Some protein surfaces offer a binder one greasy patch to cover. This one mixes several kinds of chemistry in a small space. The target is an antibiotic acetyltransferase from Lachnospiraceae, and the sequence shown may be one domain of it. At the chosen site, a short strand (Cys9 to Asn12) runs beside loops that carry the oily side chains of Ile5, Phe8, Ile17 and Ile75. Charged residues sit among them: Glu3, Arg7, Glu13, Lys16 and Asp146. A binder has to cover the oily parts without leaving the charged and polar groups unsatisfied.

Target sequence: MAESIGRFCSINETAKIWNNHPVDYITTHPILDNPLAYEWEKVPIREELCERYGHNKNNHPFVNSKLRNNHPVIIGNDVWIGANVSILPGVTIGDGAILATGAVITKNVPDYAVVGGIPAKVIKYRFDKDEVNILKKVQWWNWSIDEIENHLELFYSPEAFFDSYRKI

The starting binder is a small protein of 84 residues. Its first strand lies along the target's strand, and its second helix covers the neighbouring loops.

Starting binder sequence: SKYDADFYIGGGNVNIDVRPLDKDGEKIEMVVITKDGEVKRFRFSESDSDSEFRRKLREVRDFLRGLLSFDMLDFLLRVLRQVR

Co-folded model of the target and the binder:
Amino acid sequence: MAESIGRFCSINETAKIWNNHPVDYITTHPILDNPLAYEWEKVPIREELCERYGHNKNNHPFVNSKLRNNHPVIIGNDVWIGANVSILPGVTIGDGAILATGAVITKNVPDYAVVGGIPAKVIKYRFDKDEVNILKKVQWWNWSIDEIENHLELFYSPEAFFDSYRKI
Amino acid sequence: SKYDADFYIGGGNVNIDVRPLDKDGEKIEMVVITKDGEVKRFRFSESDSDSEFRRKLREVRDFLRGLLSFDMLDFLLRVLRQVR
């Protein structure tokens, strides 16, 4: 499963979405899997070994390491990620979730949950269970821009929105 | 390819809006607005060659280096690569 982010997400620029880090080598220092790490005497054998064991064809230090991307972060739709949030590797963030400022996300976040703290815990849900089910069936984030614009007034009023779509 | 990305990064020194340009998911645009009011646009299309796509990613990286934290820039580049 690849790392992904859904539609209509809003992310504070201070957030950190972590990749996994290899822990099964003798050392955890990036000398073993990042050719740009530590120009210690510029030893040529490091470049060859990094290509062989841990570096992808694009030669970008944080892209597609065979060992670094085995626990991708999956971010759903309509997610808000607050300032200074950290998301650990392998976490799935549900649709409509809010990650409060300063949270450290160590486990999956349910759809429409508001989470905060270190480690993050659910503070509340944005909508009740029935309302979440309606949103998950409607999936308004897949609508065209024209369709969203035609229904834009409903987005301002949850009661009106849910009344319009309750029987889907 | 999934040229349907739609997300926003902001709240600090830069505002970055990534959005679809068409209904079919063949084109996206990234609009960057700096604190100084500079506006830079990057457009990616399914019709771009692999080399053109890589060149555009390098342009994004070079422009945003120093404007975003290393970690957020890395995340953005990873997401953009997956659009391809």

Every structure and every outcome below is a computational model's prediction, not a laboratory observation.

What happens if a charged loop residue becomes an oily one? The first variant is D6M + R54E. Binder Asp6 sits in the loop before the first strand, where it packs against target Arg7 and Phe8, forms a salt bridge with Arg7 and shares a backbone hydrogen bond with Phe8. Binder Arg54, in the first helix, has no steady contact with the target.

Result: the variant scores above the starting design and becomes the best design so far. Met6 gives up the salt bridge but keeps the packing and the backbone hydrogen bond. A flexible, oily side chain may suit Phe8 better than a charged one, though the model does not separate this replacement from R54E.

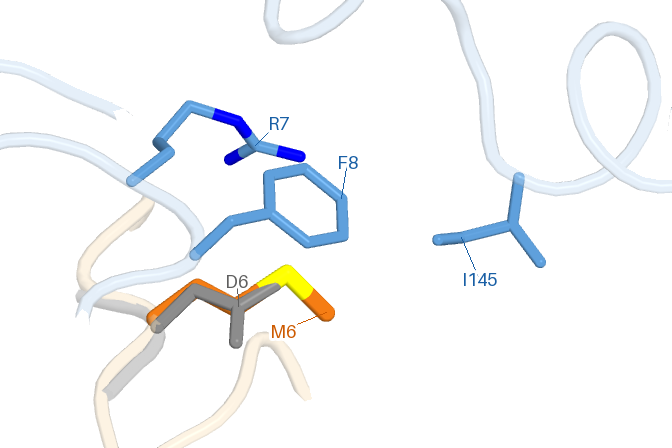
D6M, with the old side chain in gray, the new one in orange and target residues Arg7, Phe8 and Ile145 in blue. Only one of the repeated predictions is pictured each time, with dashes for its possible hydrogen bonds; some don't hold up in repeat predictions, and the text doesn't count them.

Can the first strand carry more polar side chains while the helix takes a larger one? The variant is F7Y + Y8R + D71W. Binder Phe7 packs on target Ile5 and Cys9. Its neighbour Tyr8 pairs with Cys9 and Ile11 through the backbone and rests on Ser10. Asp71, in the second helix, only grazes Lys16 and Trp18.

Result: it comes out behind in the prediction, and the best design stays as it was. Tyr7 now packs on Arg7 instead of Ile5 and Cys9, while Arg8 keeps its predecessor's contacts. Trp71 gains a broad set, covering Met1, Ala15, Lys16 and Ile17. But the whole pose shifts, and binder Gly10 and Val14 lose backbone hydrogen bonds to Glu13. The bulk of Trp71 may contribute to that shift, but the three replacements can't be told apart.

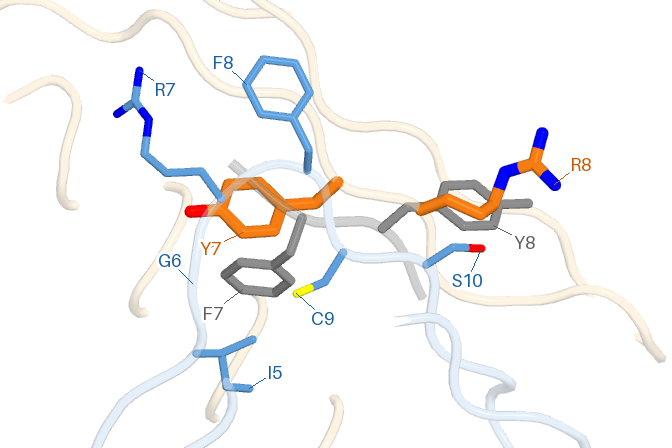
Y8R and F7Y beside target residues Ile5, Gly6, Arg7, Phe8, Cys9 and Ser10.

Does removing a negative charge at one edge, and shortening a side chain at another, help? The variant is D4N + Q82N. Binder Asp4, in the leading loop, makes a backbone hydrogen bond to target Arg7. Gln82, near the end of the second helix, has only slight contact with Ala2 and Glu3.

Result: the variant scores above the best design so far and replaces it. Asn4 keeps the backbone hydrogen bond. Asn82 packs on Ala2, and its side chain hydrogen-bonds to the backbone of Glu3. Elsewhere, Met6 reaches Ile145, Val14 packs on Glu13 and Met72 packs on Ile17. The shorter amide at 82 seems to fit this edge better, although D4N may also contribute.

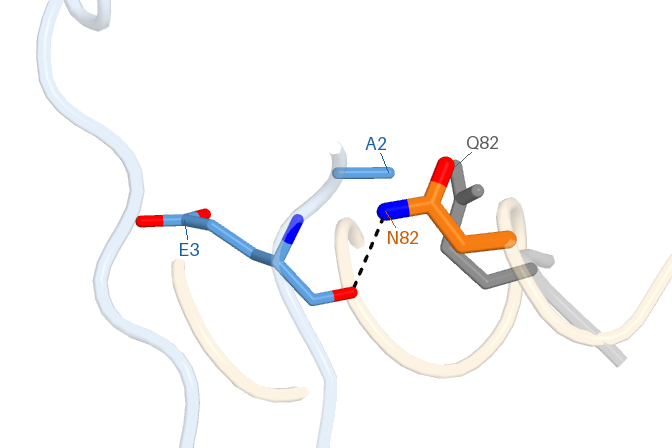
Q82N beside target residues Ala2 and Glu3.

How much does the exact shape of an oily side chain matter? The variant is I9L + F70Y. Binder Ile9, in the first strand, packs on target Ile11 and Glu13. Phe70, at the second helix, has no steady contact in the current best design.

Result: this one lands below the best design so far in the prediction, which is kept. Leu9 packs on the same two residues as Ile9 did, and Tyr70 picks up Phe62. Val14 loses its packing on Glu13, but the contacts as a whole don't clearly explain the drop.

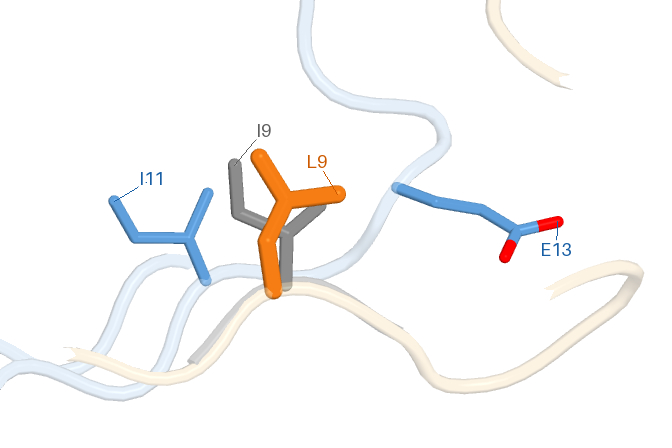
I9L beside target residues Ile11 and Glu13.

Can the tight turn after the first strand hold a long, charged side chain? The variant is N4D + G11K + S69L. Binder Asn4 makes its backbone hydrogen bond to target Arg7, Gly11 lies close to Asn12 and Glu13 with little real contact, and Ser69 is similarly slight against Ala15 and Lys16.

Result: it scores far below the best design so far, which carries on unchanged. The model can't settle on a reliable bound arrangement, so there are no new contacts to interpret. Lysine's bulk where glycine had no side chain is one plausible cause, but any of the three replacements could be involved.

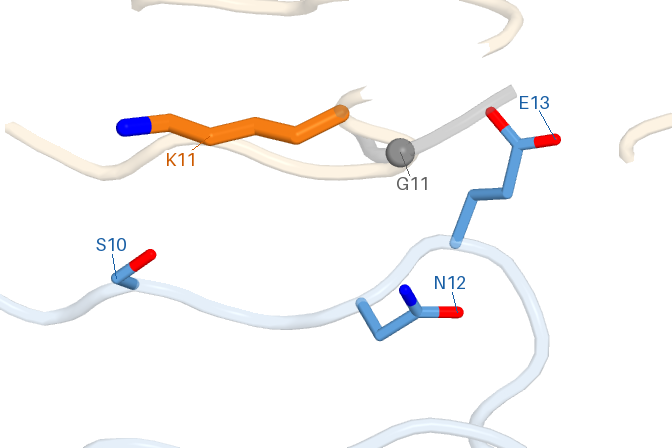
G11K, laid onto the earlier design's pose, beside target residues Ser10, Asn12 and Glu13.

Would the salt bridge to Arg7 be worth restoring? The variant is M6D + R78N. Binder Met6 packs on target Arg7, Phe8 and Ile145 and keeps its backbone hydrogen bond with Phe8. Arg78, in the second helix, forms a salt bridge with Glu3.

Result: the variant comes out behind in the prediction, so both replacements are dropped. Asp6 does regain the salt bridge with Arg7, but it loses the packing on Phe8 and Ile145. Asn78 makes a hydrogen bond to Glu3 in place of the salt bridge. A likely reading is that the regained charge pair doesn't pay for the lost oily contact and the weakened pairing with Glu3, taken together.

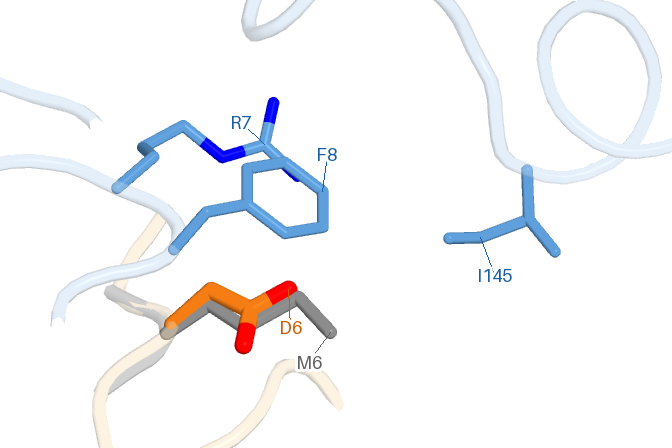
M6D beside target residues Arg7, Phe8 and Ile145.

Can a side chain be added at a bare strand position while the helix takes a proline? The variant is G10N + V79P. Binder Gly10 pairs with target Ile11 and Glu13 through its backbone. Val79, in the second helix, packs on Ser4 and Ile5.

Result: the model puts this variant far below the best design so far, which remains in place. Asn10 actually adds hydrogen bonds, to Ser10 and Asn12, and Pro79 still packs on Ile5. Yet the pose shifts, and Phe7, Tyr8 and Ile9 each lose packing on the target strand. Proline tends to disrupt helices, which may be part of the cause, as may the added bulk at position 10.

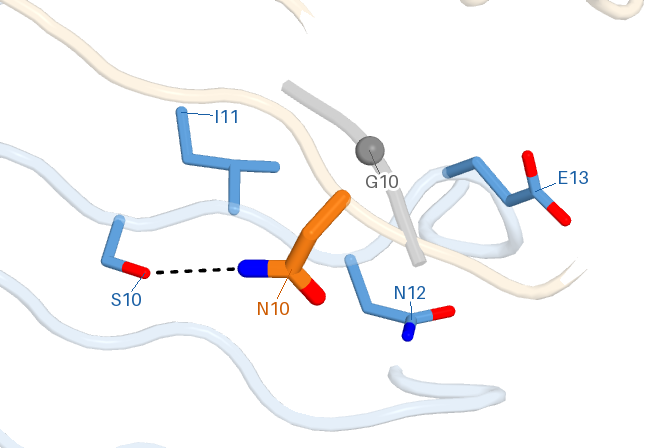
G10N beside target residues Ser10, Ile11, Asn12 and Glu13.

Is an aromatic ring needed among the isoleucines, or will a flexible chain do? The variant is G12H + F75M. Binder Gly12, in the turn, makes a backbone hydrogen bond to target Glu13. Phe75, in the second helix, packs on Glu3, Ile5, Ile17, Val73 and Ile75.

Result: it scores below the best design so far, which is retained. His12 keeps the backbone hydrogen bond, but Met75 holds on to only Glu3 and Ile17. The flat, wide ring of phenylalanine probably covers this oily patch more fully, though G12H can't be ruled out as a contributor.

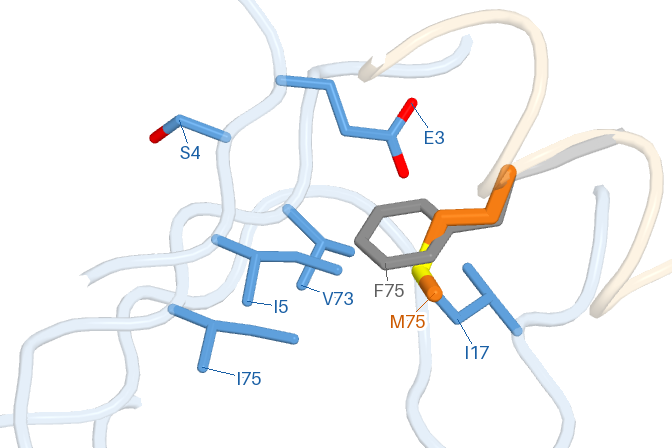
F75M beside target residues Glu3, Ser4, Ile5, Ile17, Val73 and Ile75.

Does a neutral amide suit the helix position near Lys16? The variant is A5S + L67V + D71N. Binder Ala5, in the leading loop, lies near target Arg7 with only marginal contact, and Leu67 has no steady contact. Asp71 packs on Trp18.

Result: the variant comes out ahead in the prediction and becomes the best design so far. Asn71 packs on Lys16, and its side chain hydrogen-bonds to the backbone of Ile17. Asn13 also gains a hydrogen bond to Glu13, while Ile9, Met72 and Phe75 each lose a packing contact. The new polar contact at 71 is the likeliest help, but the three replacements arrive together.

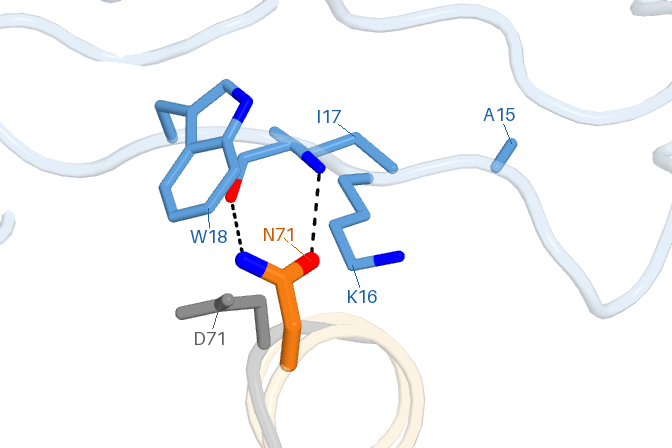
D71N beside target residues Ala15, Lys16, Ile17 and Trp18.

Can a large aromatic residue make up for a lost charge pair? The variant is K23N + L68W. Binder Lys23, in a loop, forms a salt bridge with target Asp146. Leu68, in another loop, makes marginal contact with Glu13.

Result: the prediction drops far below the best design so far, which stands. Asn23 reaches nothing steadily, and Trp68 packs on Glu13, while Gly11 and Asn13 lose hydrogen bonds to that same glutamate. Losing the opposite charge facing Asp146 probably hurts, but crowding by Trp68 could matter as well.

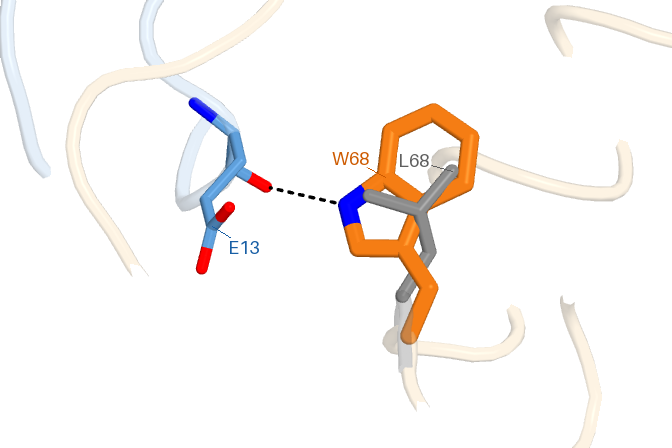
L68W beside target residue Glu13.

What if the strand's tyrosine becomes an acid? The variant is Y8D + L68K + V79A. Binder Tyr8 pairs with target Cys9 and Ile11 through the backbone and packs on Ser10. Leu68 is marginal against Glu13, and Val79 packs on Ser4 and Ile5.

Result: it falls far below the best design so far, and none of the three is kept. Asp8 retains every listed contact of Tyr8, and Lys68 remains marginal. Ala79 keeps Ile5 but loses Ser4, as a smaller side chain might. That loss looks too modest to account for so large a drop, so the contacts leave much of it unexplained.

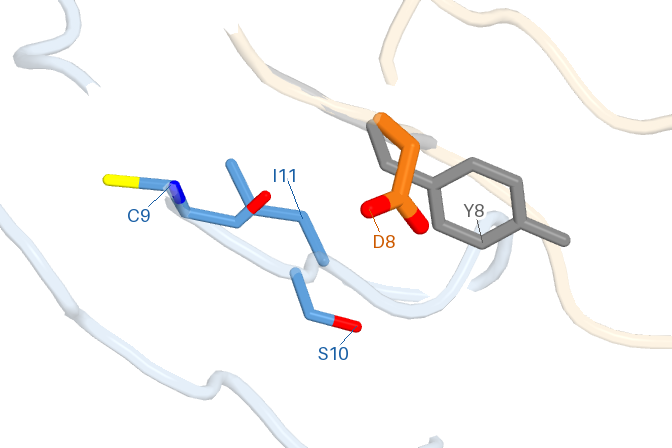
Y8D beside target residues Cys9, Ser10 and Ile11.

Can the loops near Arg7 be improved? The variant is S5N + P20V. Binder Ser5 and Pro20, the latter in the second strand, both have only glancing contact with target Arg7.

Result: the variant scores below the best design so far, which is unchanged. Asn5 gains a side-chain hydrogen bond to the backbone of Ile5, but Val20 touches nothing steadily. Elsewhere, Lys23 loses its salt bridge with Asp146, Phe75 loses Ile5 and Val79 loses Ser4. One new hydrogen bond probably doesn't offset those losses.

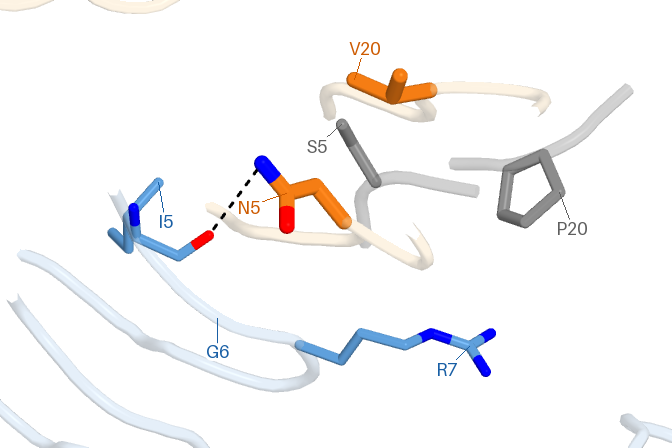
S5N and P20V beside target residues Ile5, Gly6 and Arg7.

Would a shorter oily residue serve at position 6, with an aromatic one at 78? The variant is M6V + R78Y. Binder Met6 packs on target Phe8 and Ile145 and shares the backbone hydrogen bond with Phe8. Arg78 forms a salt bridge with Glu3 and a hydrogen bond to Asn19.

Result: it comes out behind in the prediction, and both original residues stay. Val6 keeps Phe8 but no longer reaches Ile145, which fits its shorter side chain. Tyr78 loses both of arginine's polar contacts and has little but a brush with Asn64.

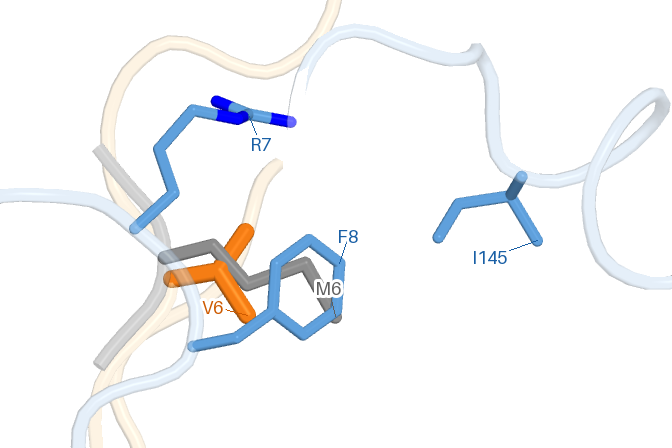
M6V beside target residues Arg7, Phe8 and Ile145.

Can the aromatic ring move from the helix to the strand? The variant is I9Y + F75M. Binder Ile9 packs on target Glu13, and Phe75 packs on Glu3, Ile5, Ile17 and Ile75.

Result: the variant scores far below the best design so far, which is kept. The model finds no arrangement it trusts, so the new contacts are unknown. The larger Tyr9 may fit poorly against the target strand, and the loss of the ring at 75 may add to the problem.

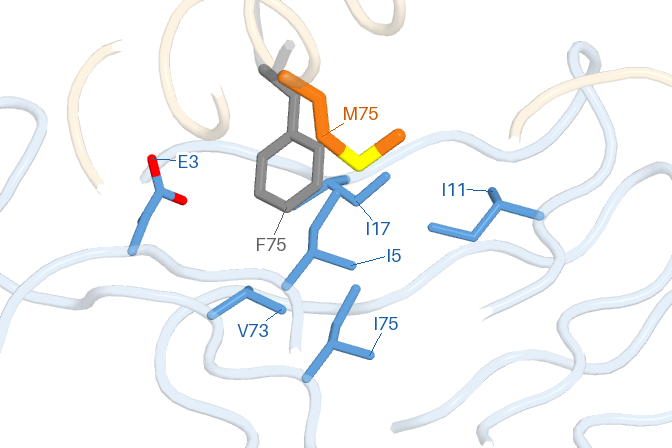
F75M, laid onto the earlier design's pose, beside target residues Glu3, Ile5, Ile11, Ile17, Val73 and Ile75.

Can a charged residue replace the strand's phenylalanine if the helix gains an aromatic one? The variant is F7R + V79F. Binder Phe7 packs on target Ile5 and Cys9, and Val79 packs on Ser4 and Ile5.

Result: it ends up far below the best design so far in the prediction. Arg7 of the binder hydrogen-bonds to the backbone of target Ile5 and Gly6 and still packs on Ile5, but it loses Cys9. Phe79 loses Ser4, and Phe75 loses Ile75. Placing a charge in an oily spot is a likely cost, though the bulkier Phe79 may share the blame.

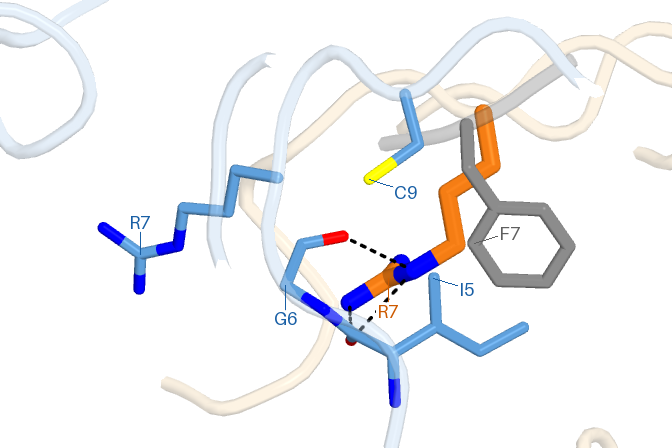
F7R beside target residues Ile5, Gly6, Arg7 and Cys9.

The overall best is therefore the design carrying D4N, A5S, D6M, R54E, L67V, D71N and Q82N, which the model places far above the starting binder.

Final binder sequence: SKYNSMFYIGGGNVNIDVRPLDKDGEKIEMVVITKDGEVKRFRFSESDSDSEFERKLREVRDFLRGVLSFNMLDFLLRVLRNVR

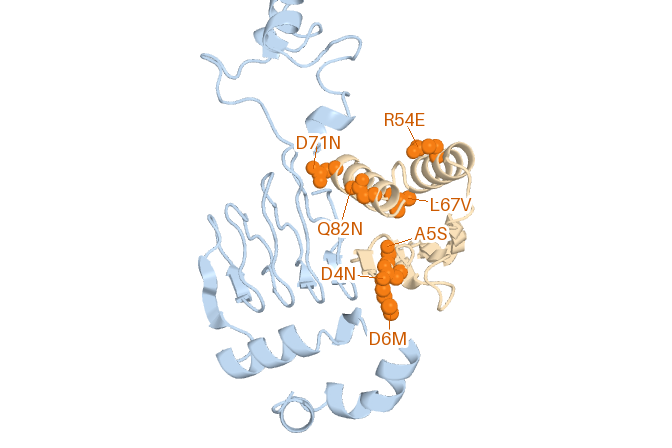
The whole final complex, with the target in pale blue, the binder in pale orange and the side chains that differ from the start as orange spheres.

What does this target want from a binder? The predictions favor a first strand that pairs with Cys9 and Ile11 through its backbone, with Phe at 7, Tyr at 8 and Ile at 9. Every variant that changes these residues scores lower, though always alongside another replacement. The glycines at 10, 11 and 12 are best left alone, with the same caution.

On the second helix, Phe75 covers the isoleucines, and both variants with methionine there fall behind. Val79 seems to need its medium size, since proline, alanine and phenylalanine all come with large drops. Arg78 suits Glu3, and Asn at 71 and 82 offers side-chain hydrogen bonds to the target's backbone. In the loops, position 6 favors a long, oily side chain over aspartate or valine, and Lys23 is worth keeping opposite Asp146.

The predictions advise against placing charge in the strand at 7 or 8, adding bulk in the glycine turn, or trading broad oily contact for a single new polar one. Because the replacements were always tested in groups, these are well-supported leads rather than settled rules.